Substitutions in an antibody Fv designed against a DUF1905 domain-containing protein from Bacteroidota

Target sequence: MYEFSAKVWQHTTPGGWYFVTLPQDMSKEIKLYFGKQEEGWGRMKVTALIDNYKWSSAIWFDSKSETYVLPVKAEVRKKFNIDANSEINIKLWV

Starting Fv: VH: EVQLVESGGGLVQPGGSLRLSCAASEFSFLFSHYSWVRQAPGKGLEWVSVIGYDGTIGYADSVKGRFTISRDNSKNTLYLQMNSLRAEDTGVYYCARHELIEHSYWGQGTLVTVSS VL: DIQMTQSPSSLSASVGDRVTITCQASQDISDNLNWYQQKPGKAPKLLIFDATSLATGVPSRFSASGSGTDFTFTISSLQPEDIATYYCHQFYKYPETFGQGTRLEIK

In silico complex, binder last:
Amino acid sequence: MYEFSAKVWQHTTPGGWYFVTLPQDMSKEIKLYFGKQEEGWGRMKVTALIDNYKWSSAIWFDSKSETYVLPVKAEVRKKFNIDANSEINIKLWV
Amino acid sequence: EVQLVESGGGLVQPGGSLRLSCAASEFSFLFSHYSWVRQAPGKGLEWVSVIGYDGTIGYADSVKGRFTISRDNSKNTLYLQMNSLRAEDTGVYYCARHELIEHSYWGQGTLVTVSS
Amino acid sequence: DIQMTQSPSSLSASVGDRVTITCQASQDISDNLNWYQQKPGKAPKLLIFDATSLATGVPSRFSASGSGTDFTFTISSLQPEDIATYYCHQFYKYPETFGQGTRLEIK
């Protein structure tokens, strides 16, 4: 189980998805211990939690920054009134 | 809106070479996989090659050692260098962009004909 | 390599019919499978991603199910504009592979 706070950002492509970036040290640890669980196109399945709301999701590793990114889907953003630059606390299970 | 435009197709003799280009109108190689997929006349789709957002590269067994995928991030262009072409390489070559989540963009394709 | 076997190879149905296409993987690919529609002379279009999820803007008459090795694609009520060839596509491991395709026609 991993816990972190991060600022939400939106990918610049029109209609782009919203993401949070995991801390680099946490990301390197996840890559080291769980990197072999990455599936097609680099997808690593996770369970995410904000407050009392769990959902199934995935993370992808960016080798340039050495961080994972987690999408924040529209359902979650609406439930917690999240937009770009919101800071959120997330618990994550690989 | 992402648009992909292939170019560089044409008629070539067996043993010849071609270089295909795929120009993207909107540019982020972050979080996107770029692929070449071909289709012989009247046949199904065949995956040829991929370059991932992290630089990971894959090839179909039928093209390994003959084809090289590459990209130029400054020009937002994907390339496929095709050497030692064979008749069975004939087909329409599509480039495709697959975003990590749900979106898939395809070009219109460029025709490659390998014939004596 | 992972083989993707699609059934049937071709299919004729009437407007309003329920159409089912299957795809079988030669090994477990989890949900790493997409479904594409290709109309004559056009590039493929994504309909279903990650085995079961409907892509944005795709009509609700399209659906899909499955995980592991057995995957099903369904059109609940066939429409004239659904004439196309349909492909499953695994991206679990390189080399990525497509099914042979299913050509769908209206009676």
């Amino acid at each position: 189980m991993y816990e972190f706070s991060a600022k939400v950002w939106q990918h610049t492509t029109p209609g782009g998805w919203y993401f949070v970036t995991l801390p680099q040290d946490m990301s390197k640890e996840i890559k080291l211990y769980f990197g072999k669980q990455e599936e097609g196109w680099g997808r690593m399945k996770v369970t995410a939690l904000i407050d009392n709301y769990k959902w199934s999701s995935a993370i992808w590793f960016d080798s340039k920054s050495e961080t994972y990114v987690l999408p924040v889907k529209a359902e979650v953003r609406k439930k917690f009134n999240i937009d770009a630059n919101s800071e959120i606390n997330i618990k994550l299970w690989v | 809106e992402v648009q992909l435009v292939e170019s560089g197709g044409g008629l070539v003799q067996p043993g010849g070479s071609l270089r295909l280009s795929c120009a993207a109108s909107e540019f982020s190689f972050l979080f996107s996989h770029y692929s070449w997929v071909r289709q012989a006349p009247g046949k199904g789709l065949e995956w040829v090659s991929v370059i991932g957002y992290d630089g990971t590269i894959g090839y179909a067994d039928s093209v390994k050692g003959r084809f090289t995928i590459s990209r130029d991030n400054s020009k937002n262009t994907l390339y496929l260098q095709m050497n030692s072409l064979r008749a069975e390489d004939t087909g329409v070559y599509y480039c495709a962009r697959h975003e990590l989540i749900e979106h898939s963009y395809w070009g219109q394709g460029t025709l490659v004909t390998v014939s004596s | 390599d992972i083989q993707m076997t699609q059934s049937p190879s071709s299919l004729s149905a009437s407007v309003g019919d329920r159409v089912t296409i299957t795809c079988q993987a030669s090994q477990d690919i989890s949900d790493n499978l997409n479904w594409y529609q290709q109309k004559p002379g056009k590039a493929p279009k994504l309909l279903i991603f990650d085995a079961t999820s409907l892509a944005t803007g795709v009509p609700s008459r399209f659906s899909a199910s499955g995980s592991g090795t057995d995957f099903t694609f369904t059109i609940s009520s066939l429409q004239p504009e659904d004439i196309a060839t349909y492909y499953c596509h695994q991206f679990y491991k390189y080399p990525e592979t497509f099914g042979q395709g299913t050509r769908l026609e209206i009676k």

Heavy- and light-chain residues carry the prefixes H: and L: and are numbered sequentially along each chain; unprefixed residues belong to the target. All structures and effects were computed, and none was measured experimentally.

The site combined strand residues, including W9, F19, K45, W60, F61 and V69, with loop residues, including H11, W17, E39, G40, W41 and R43. In the starting model, the heavy chain covered mostly aromatic surface, the light chain met the charged E39, R43 and K45, and both touched W41. Each step was built on and compared with the reference, the best design up to that point.

H:I101→D + L:D31→S + L:E96→R was predicted to be strongly deleterious. H:I101 had packed against W17, W60 and P71, L:D31 had formed salt bridges with R43 and K45, and L:E96 had hydrogen-bonded to W41. No reliable complex was obtained, possibly because a carboxylate was placed on nonpolar surface while acidic groups were removed near the basic patch.

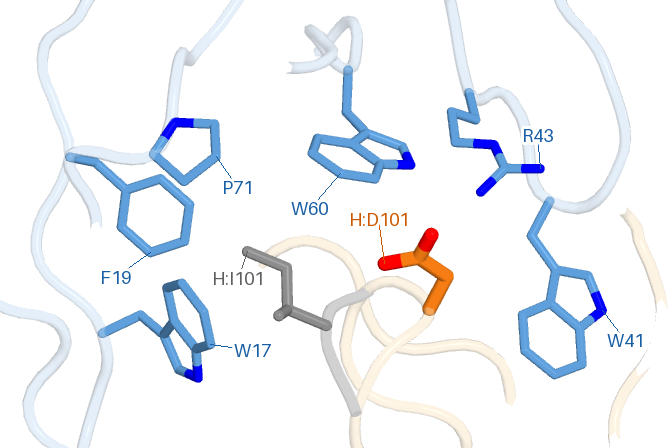
H:I101→D overlaid on the reference pose near W17, W60 and P71, with the old side chain gray, the new one orange and target residues blue. Each close-up shows one of several predicted models, with close polar atoms joined by dashes; the text follows the consensus of the predictions, so the two can differ.

L:D50→T + L:F91→D scored far below the reference. L:D50 in CDR-L2 had paired with R43, and L:F91 in CDR-L3 had rested on G40 and W41. The variant could not be placed with confidence. Threonine cannot form a salt bridge and aspartate offers no ring to a tryptophan, so either loss may have mattered.

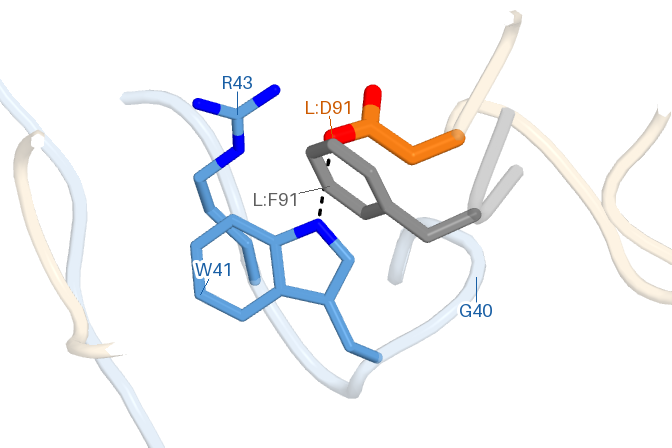
L:F91→D with G40, W41 and R43.

H:H103→W + L:N32→Q was predicted to weaken binding severely. H:H103 had only grazed W17, whereas L:N32 in CDR-L1 had hydrogen-bonded to E39, R43 and the G40 backbone. The pose became uncertain. Glutamine's extra methylene may have displaced the amide from this network, although the bulky tryptophan could also have been responsible.

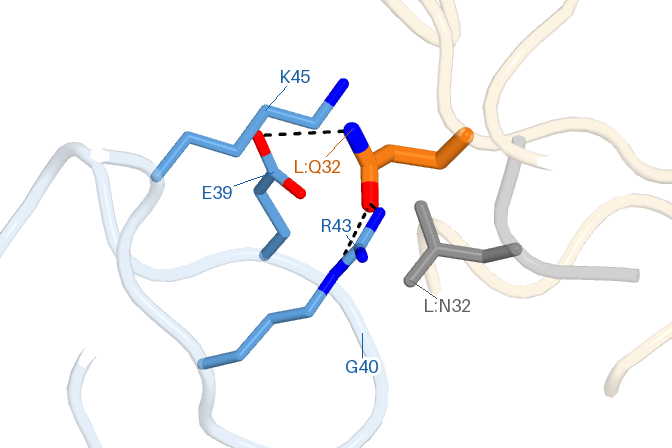
L:N32→Q with E39, G40, R43 and K45.

H:F31→R + H:Y53→W + H:I101→F scored below the reference. In CDR-H1, position 31 moved from W9 and H11 to F19 and W60, retaining V69. In CDR-H2, H:W53 lay against D62, giving up the tyrosine's packing on W60 and F61 and its hydrogen bond to the F61 backbone. H:F101 kept the isoleucine's partners. Elsewhere, H:D54 approached the like-charged E38 and L:N32 lost its bond to G40, which may have outweighed new contacts to F19 and the W41 backbone.

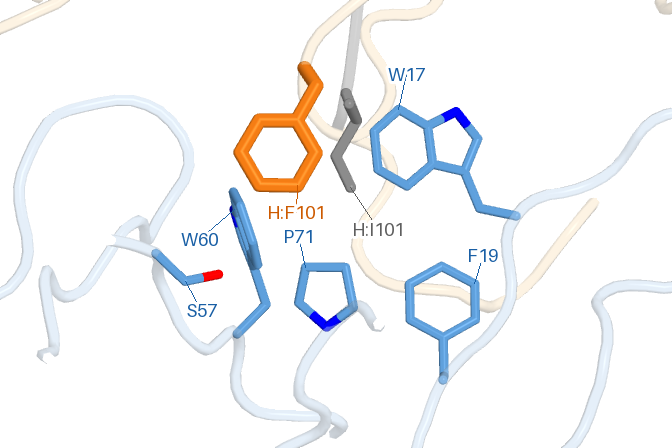
H:I101→F with W17, F19, W60 and P71.

For H:E99→L + H:L100→Y + L:E96→R, the predicted effect was strongly deleterious. In CDR-H3, H:E99 had scarcely reached T13, while H:L100 had packed on W60. No dependable pose emerged. Tyrosine may have been too large beside W60, and arginine again replaced an acceptor suited to the indole NH of W41 with a positively charged donor.

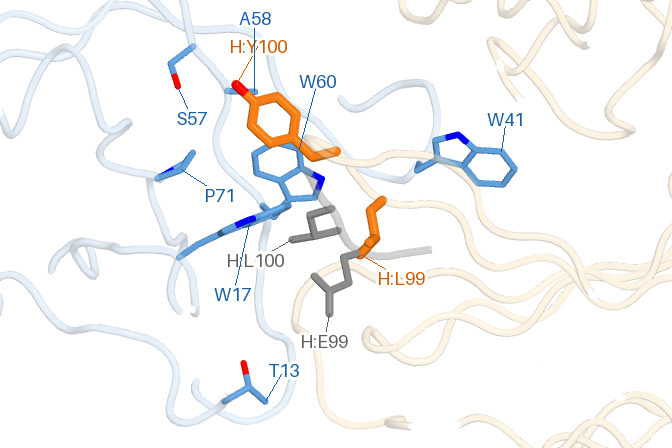
H:L100→Y and H:E99→L with T13, W17, W41 and W60.

H:L30→D + H:F31→H + L:F91→N fell far below the reference. H:L30 had been marginal to H11 and D62, H:F31 had covered W9, H11 and V69, and L:F91 had covered G40 and W41. The complex was not confidently modelled. Each substitution made a hydrophobic side chain polar, probably a poor exchange against aromatic surface.

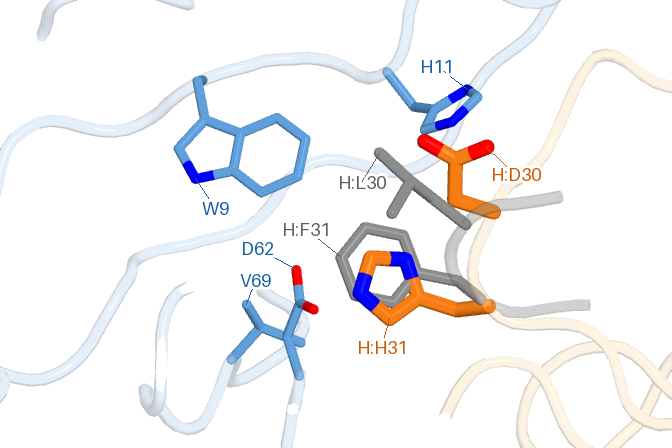
H:F31→H and H:L30→D with W9, H11, D62 and V69.

H:E99→D + L:H89→E was predicted to be beneficial, and the variant became the reference. The original residues had lightly brushed T13 and W41, respectively, and neither replacement made a stable target contact. Instead, H:F29 gained packing on H11, W17 and F19, while H:F31 left W9 and H11 and H:I101 left W17. The benefit was therefore probably indirect, through a reseating of the heavy-chain loops, and could not be assigned to either substitution alone.

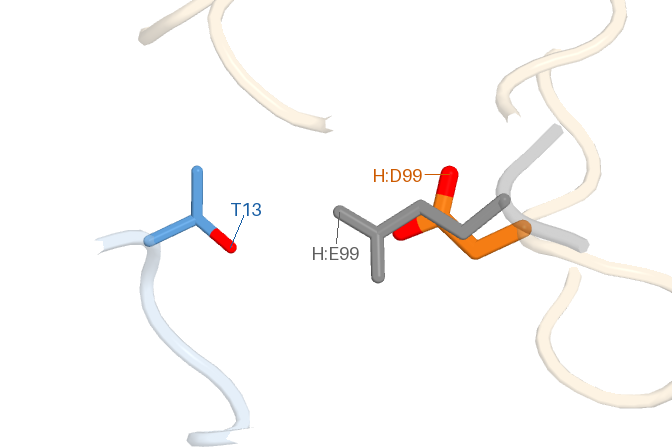
H:E99→D with T13.

L:S30→N + L:N32→Y was predicted to weaken binding greatly. L:S30 had hydrogen-bonded to K45, and L:N32 to E39 and R43. No credible placement was found. As with the earlier glutamine, a larger residue at L:32 may not have fitted among these charged side chains, though neither replacement was examined alone.

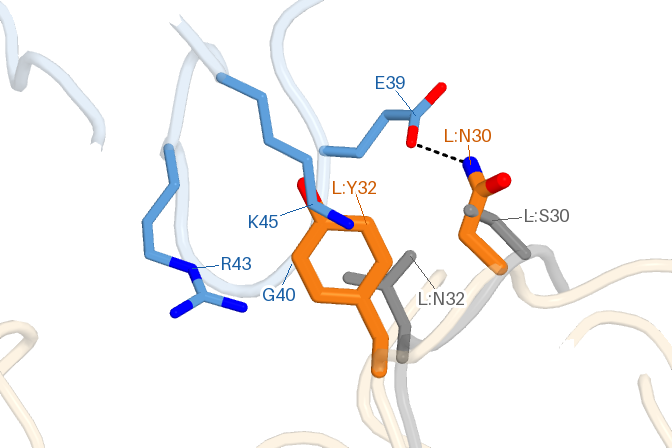
L:N32→Y and L:S30→N with E39, G40, R43 and K45.

H:Y53→P + H:H98→N + H:L100→I scored far below the reference. Proline gave up the contacts with W60 and the F61 backbone, while H:N98 still packed on W41. H:I100 retained W60 but lost W17. H:F29 also lost W17 and F19, and H:H33 its hydrogen bond to W41. H:I101 picked up W17, F19 and P71, apparently without compensating.

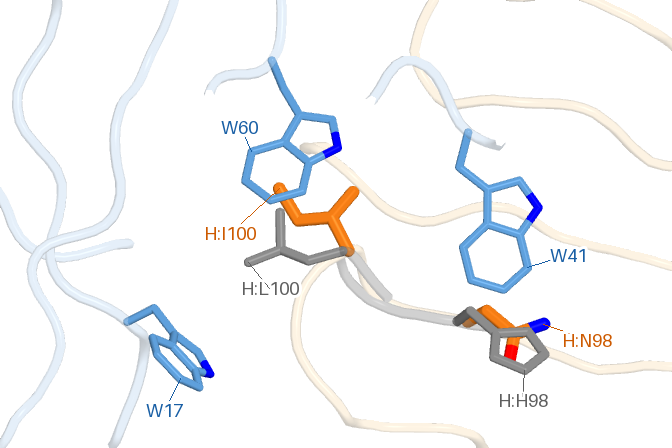
H:L100→I and H:H98→N with W17, W41 and W60.

A large loss of predicted binding followed H:L30→M + H:F31→W + H:I101→L. H:M30 lacked the leucine's packing and backbone hydrogen bond to H11. H:W31 shifted from W60 and D62 toward W9, H11 and F19, and H:L101 from W41, R43 and W60 to W17 and P71. H:F29 again lost W17 and F19, suggesting that the new side chains, though hydrophobic, competed for the surface it had occupied.

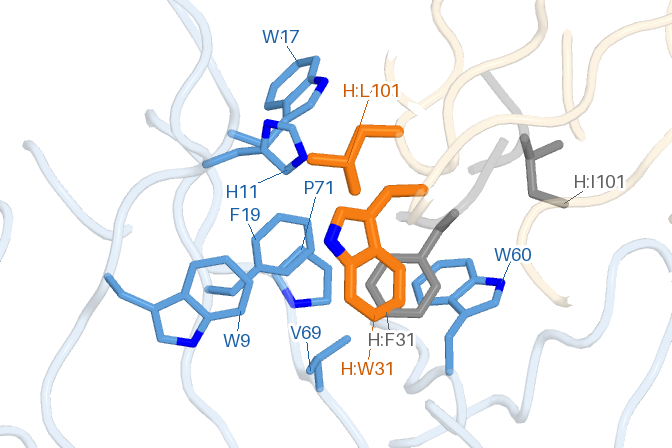
H:F31→W and H:I101→L with W9, H11, W17, F19, V69 and P71.

H:F31→Y + H:L100→I + L:F91→Y was predicted to be highly deleterious. These positions had packed on W60, D62 and V69, on W17 and W60, and on G40 and W41, respectively. Although chemically conservative, the set left the pose undetermined. The added hydroxyls may have lacked room, or the β-branched isoleucine may have altered CDR-H3.

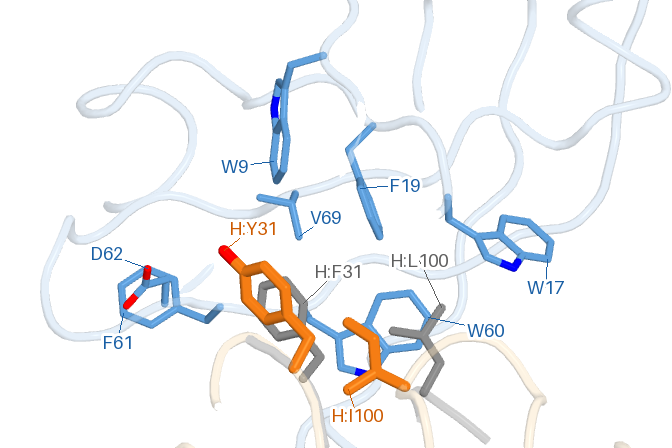
H:F31→Y and H:L100→I with W17, F19, W60, D62 and V69.

L:N32→D + L:F91→G also scored far below the reference, and gave no trustworthy complex. Aspartate preserved the size of L:N32 but would have put a negative charge beside E39, without the amide's hydrogen-bond donor. Glycine removed the ring that had covered G40 and W41.

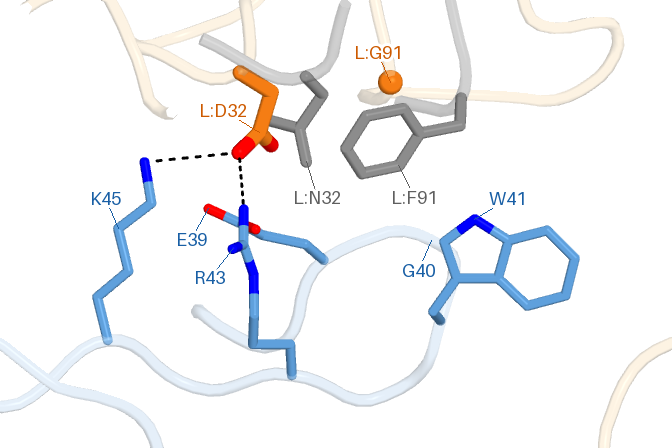
L:N32→D and L:F91→G with E39, G40, W41 and R43.

H:F29→S + H:L100→G was predicted to weaken binding substantially. Serine lost the phenylalanine's packing on H11, T13, W17 and F19, and glycine lost the leucine's on W17 and W60. A new backbone hydrogen bond from H:G100 to R43 and contact between H:L30 and F19 seemed insufficient to replace this nonpolar coverage.

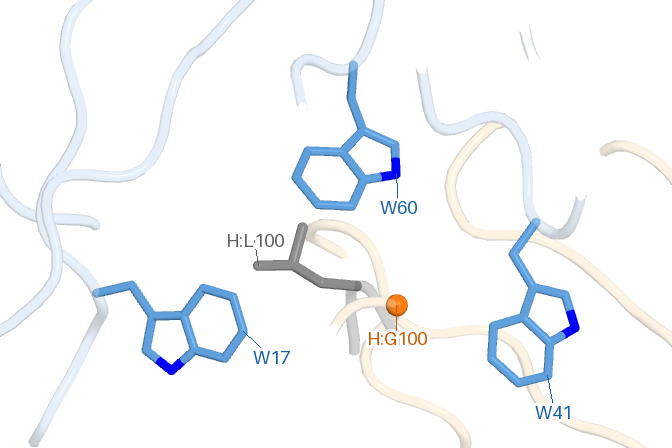
H:L100→G with W17, W41 and W60.

H:Y53→P + H:I101→N + L:Y92→W scored above the reference and replaced it. Proline again made no persistent contact, showing that the tyrosine's bond to F61 was dispensable in this combination. H:N101 kept W41 but released R43 and W60. L:W92 packed on E39, which the tyrosine had only skimmed, and L:D50 added packing on R43, while H:H33 lost its hydrogen bond to W41. Closer light-chain packing may explain the gain, but the contributions were not separated.

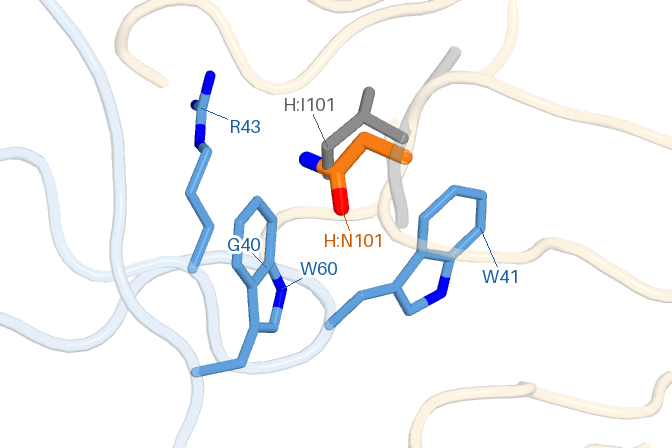
H:I101→N with G40, W41, R43 and W60.

H:S28→L + H:L100→E + L:D50→N was predicted to be strongly deleterious. H:S28 had been peripheral, near H11 and T13, but H:L100 had sat against W17, F19 and W60, and L:D50 had been paired with R43. No pose was well supported, consistent with introducing a charge into an aromatic cluster and neutralizing a salt bridge.

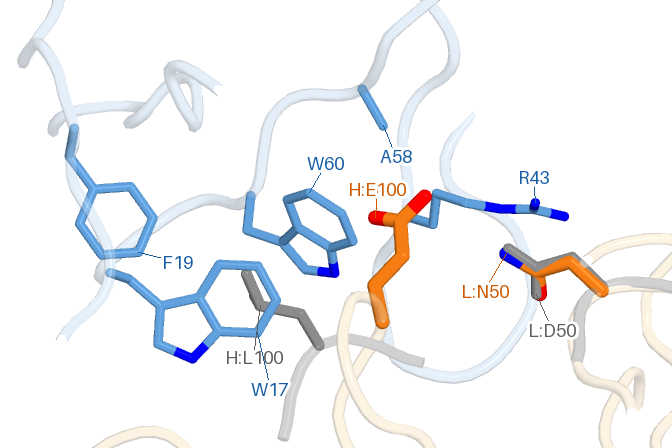
H:L100→E and L:D50→N overlaid on the reference pose near W17, F19, R43 and W60.

With H:L100→I + H:N101→I, the design dropped far below the reference. H:I100 kept only W60, and the restored H:I101 left W41 and made little contact with W60. H:F29 lost H11, W17 and F19. The resemblance to the earlier H:I100 model suggested that leucine's shape, beyond its hydrophobicity, helped both loops settle on the aromatic cluster.

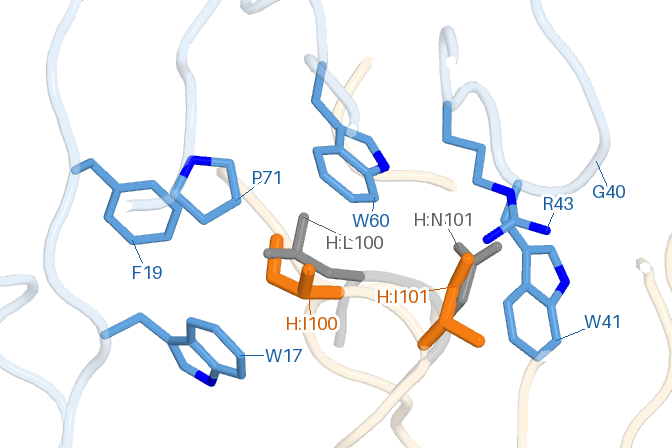
H:L100→I and H:N101→I with W17, F19, W41 and W60.

H:F29→S + H:N101→G + H:H103→N was predicted to weaken binding sharply. H:F29 had packed on H11, W17 and F19, H:N101 on W41, and H:H103 on W17. The variant could not be positioned reliably, plausibly because smaller side chains left these rings uncovered.

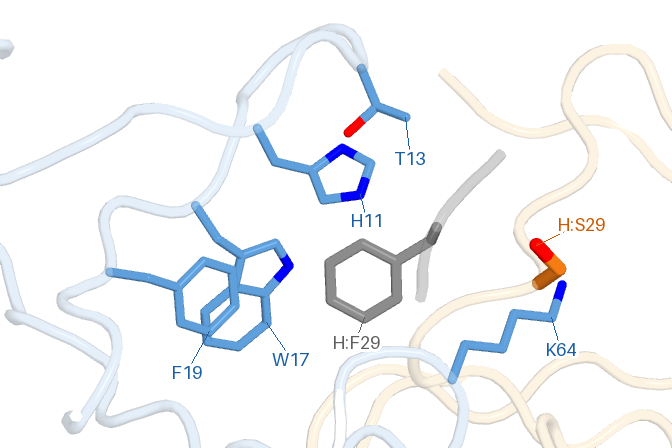
H:F29→S overlaid on the reference pose near H11, T13, W17 and F19.

The best design carried H:Y53→P + H:E99→D + H:I101→N + L:H89→E + L:Y92→W. It scored far above the starting Fv, and its interface was modelled with confidence.

Final Fv: VH: EVQLVESGGGLVQPGGSLRLSCAASEFSFLFSHYSWVRQAPGKGLEWVSVIGPDGTIGYADSVKGRFTISRDNSKNTLYLQMNSLRAEDTGVYYCARHDLNEHSYWGQGTLVTVSS VL: DIQMTQSPSSLSASVGDRVTITCQASQDISDNLNWYQQKPGKAPKLLIFDATSLATGVPSRFSASGSGTDFTFTISSLQPEDIATYYCEQFWKYPETFGQGTRLEIK

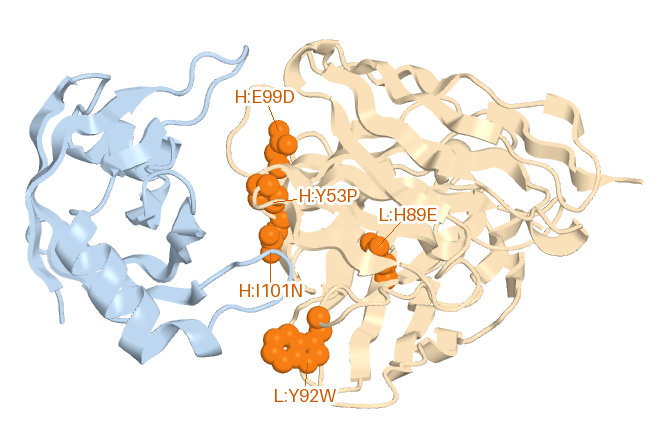
The final complex, with the target pale blue, the Fv pale orange and side chains differing from the start as orange spheres.

Overall, the predictions favored closely fitted hydrophobic residues on the aromatic face: phenylalanine at H:29 against H11, W17 and F19, leucine at H:30 against H11, phenylalanine at H:31 against W60, F61 and V69, and leucine at H:100 against W17, F19 and W60. W41 was surrounded by H:H33, H:H98, H:N101, the ring of L:F91 and the hydrogen-bonding L:E96. The basic residues were matched by carboxylates, with L:D31 at R43 and K45, L:D50 at R43 and H:E102 at K73. The small polar L:S30 and L:N32 bonded to K45 and to E39, G40 and R43, respectively, while L:W92 covered E39.

The predictions disfavored combinations that shrank, enlarged or charged the main hydrophobic residues, placed isoleucine at H:100, altered L:N32 or removed the light-chain carboxylates. Because every step combined substitutions, these preferences remain inferences for any single position.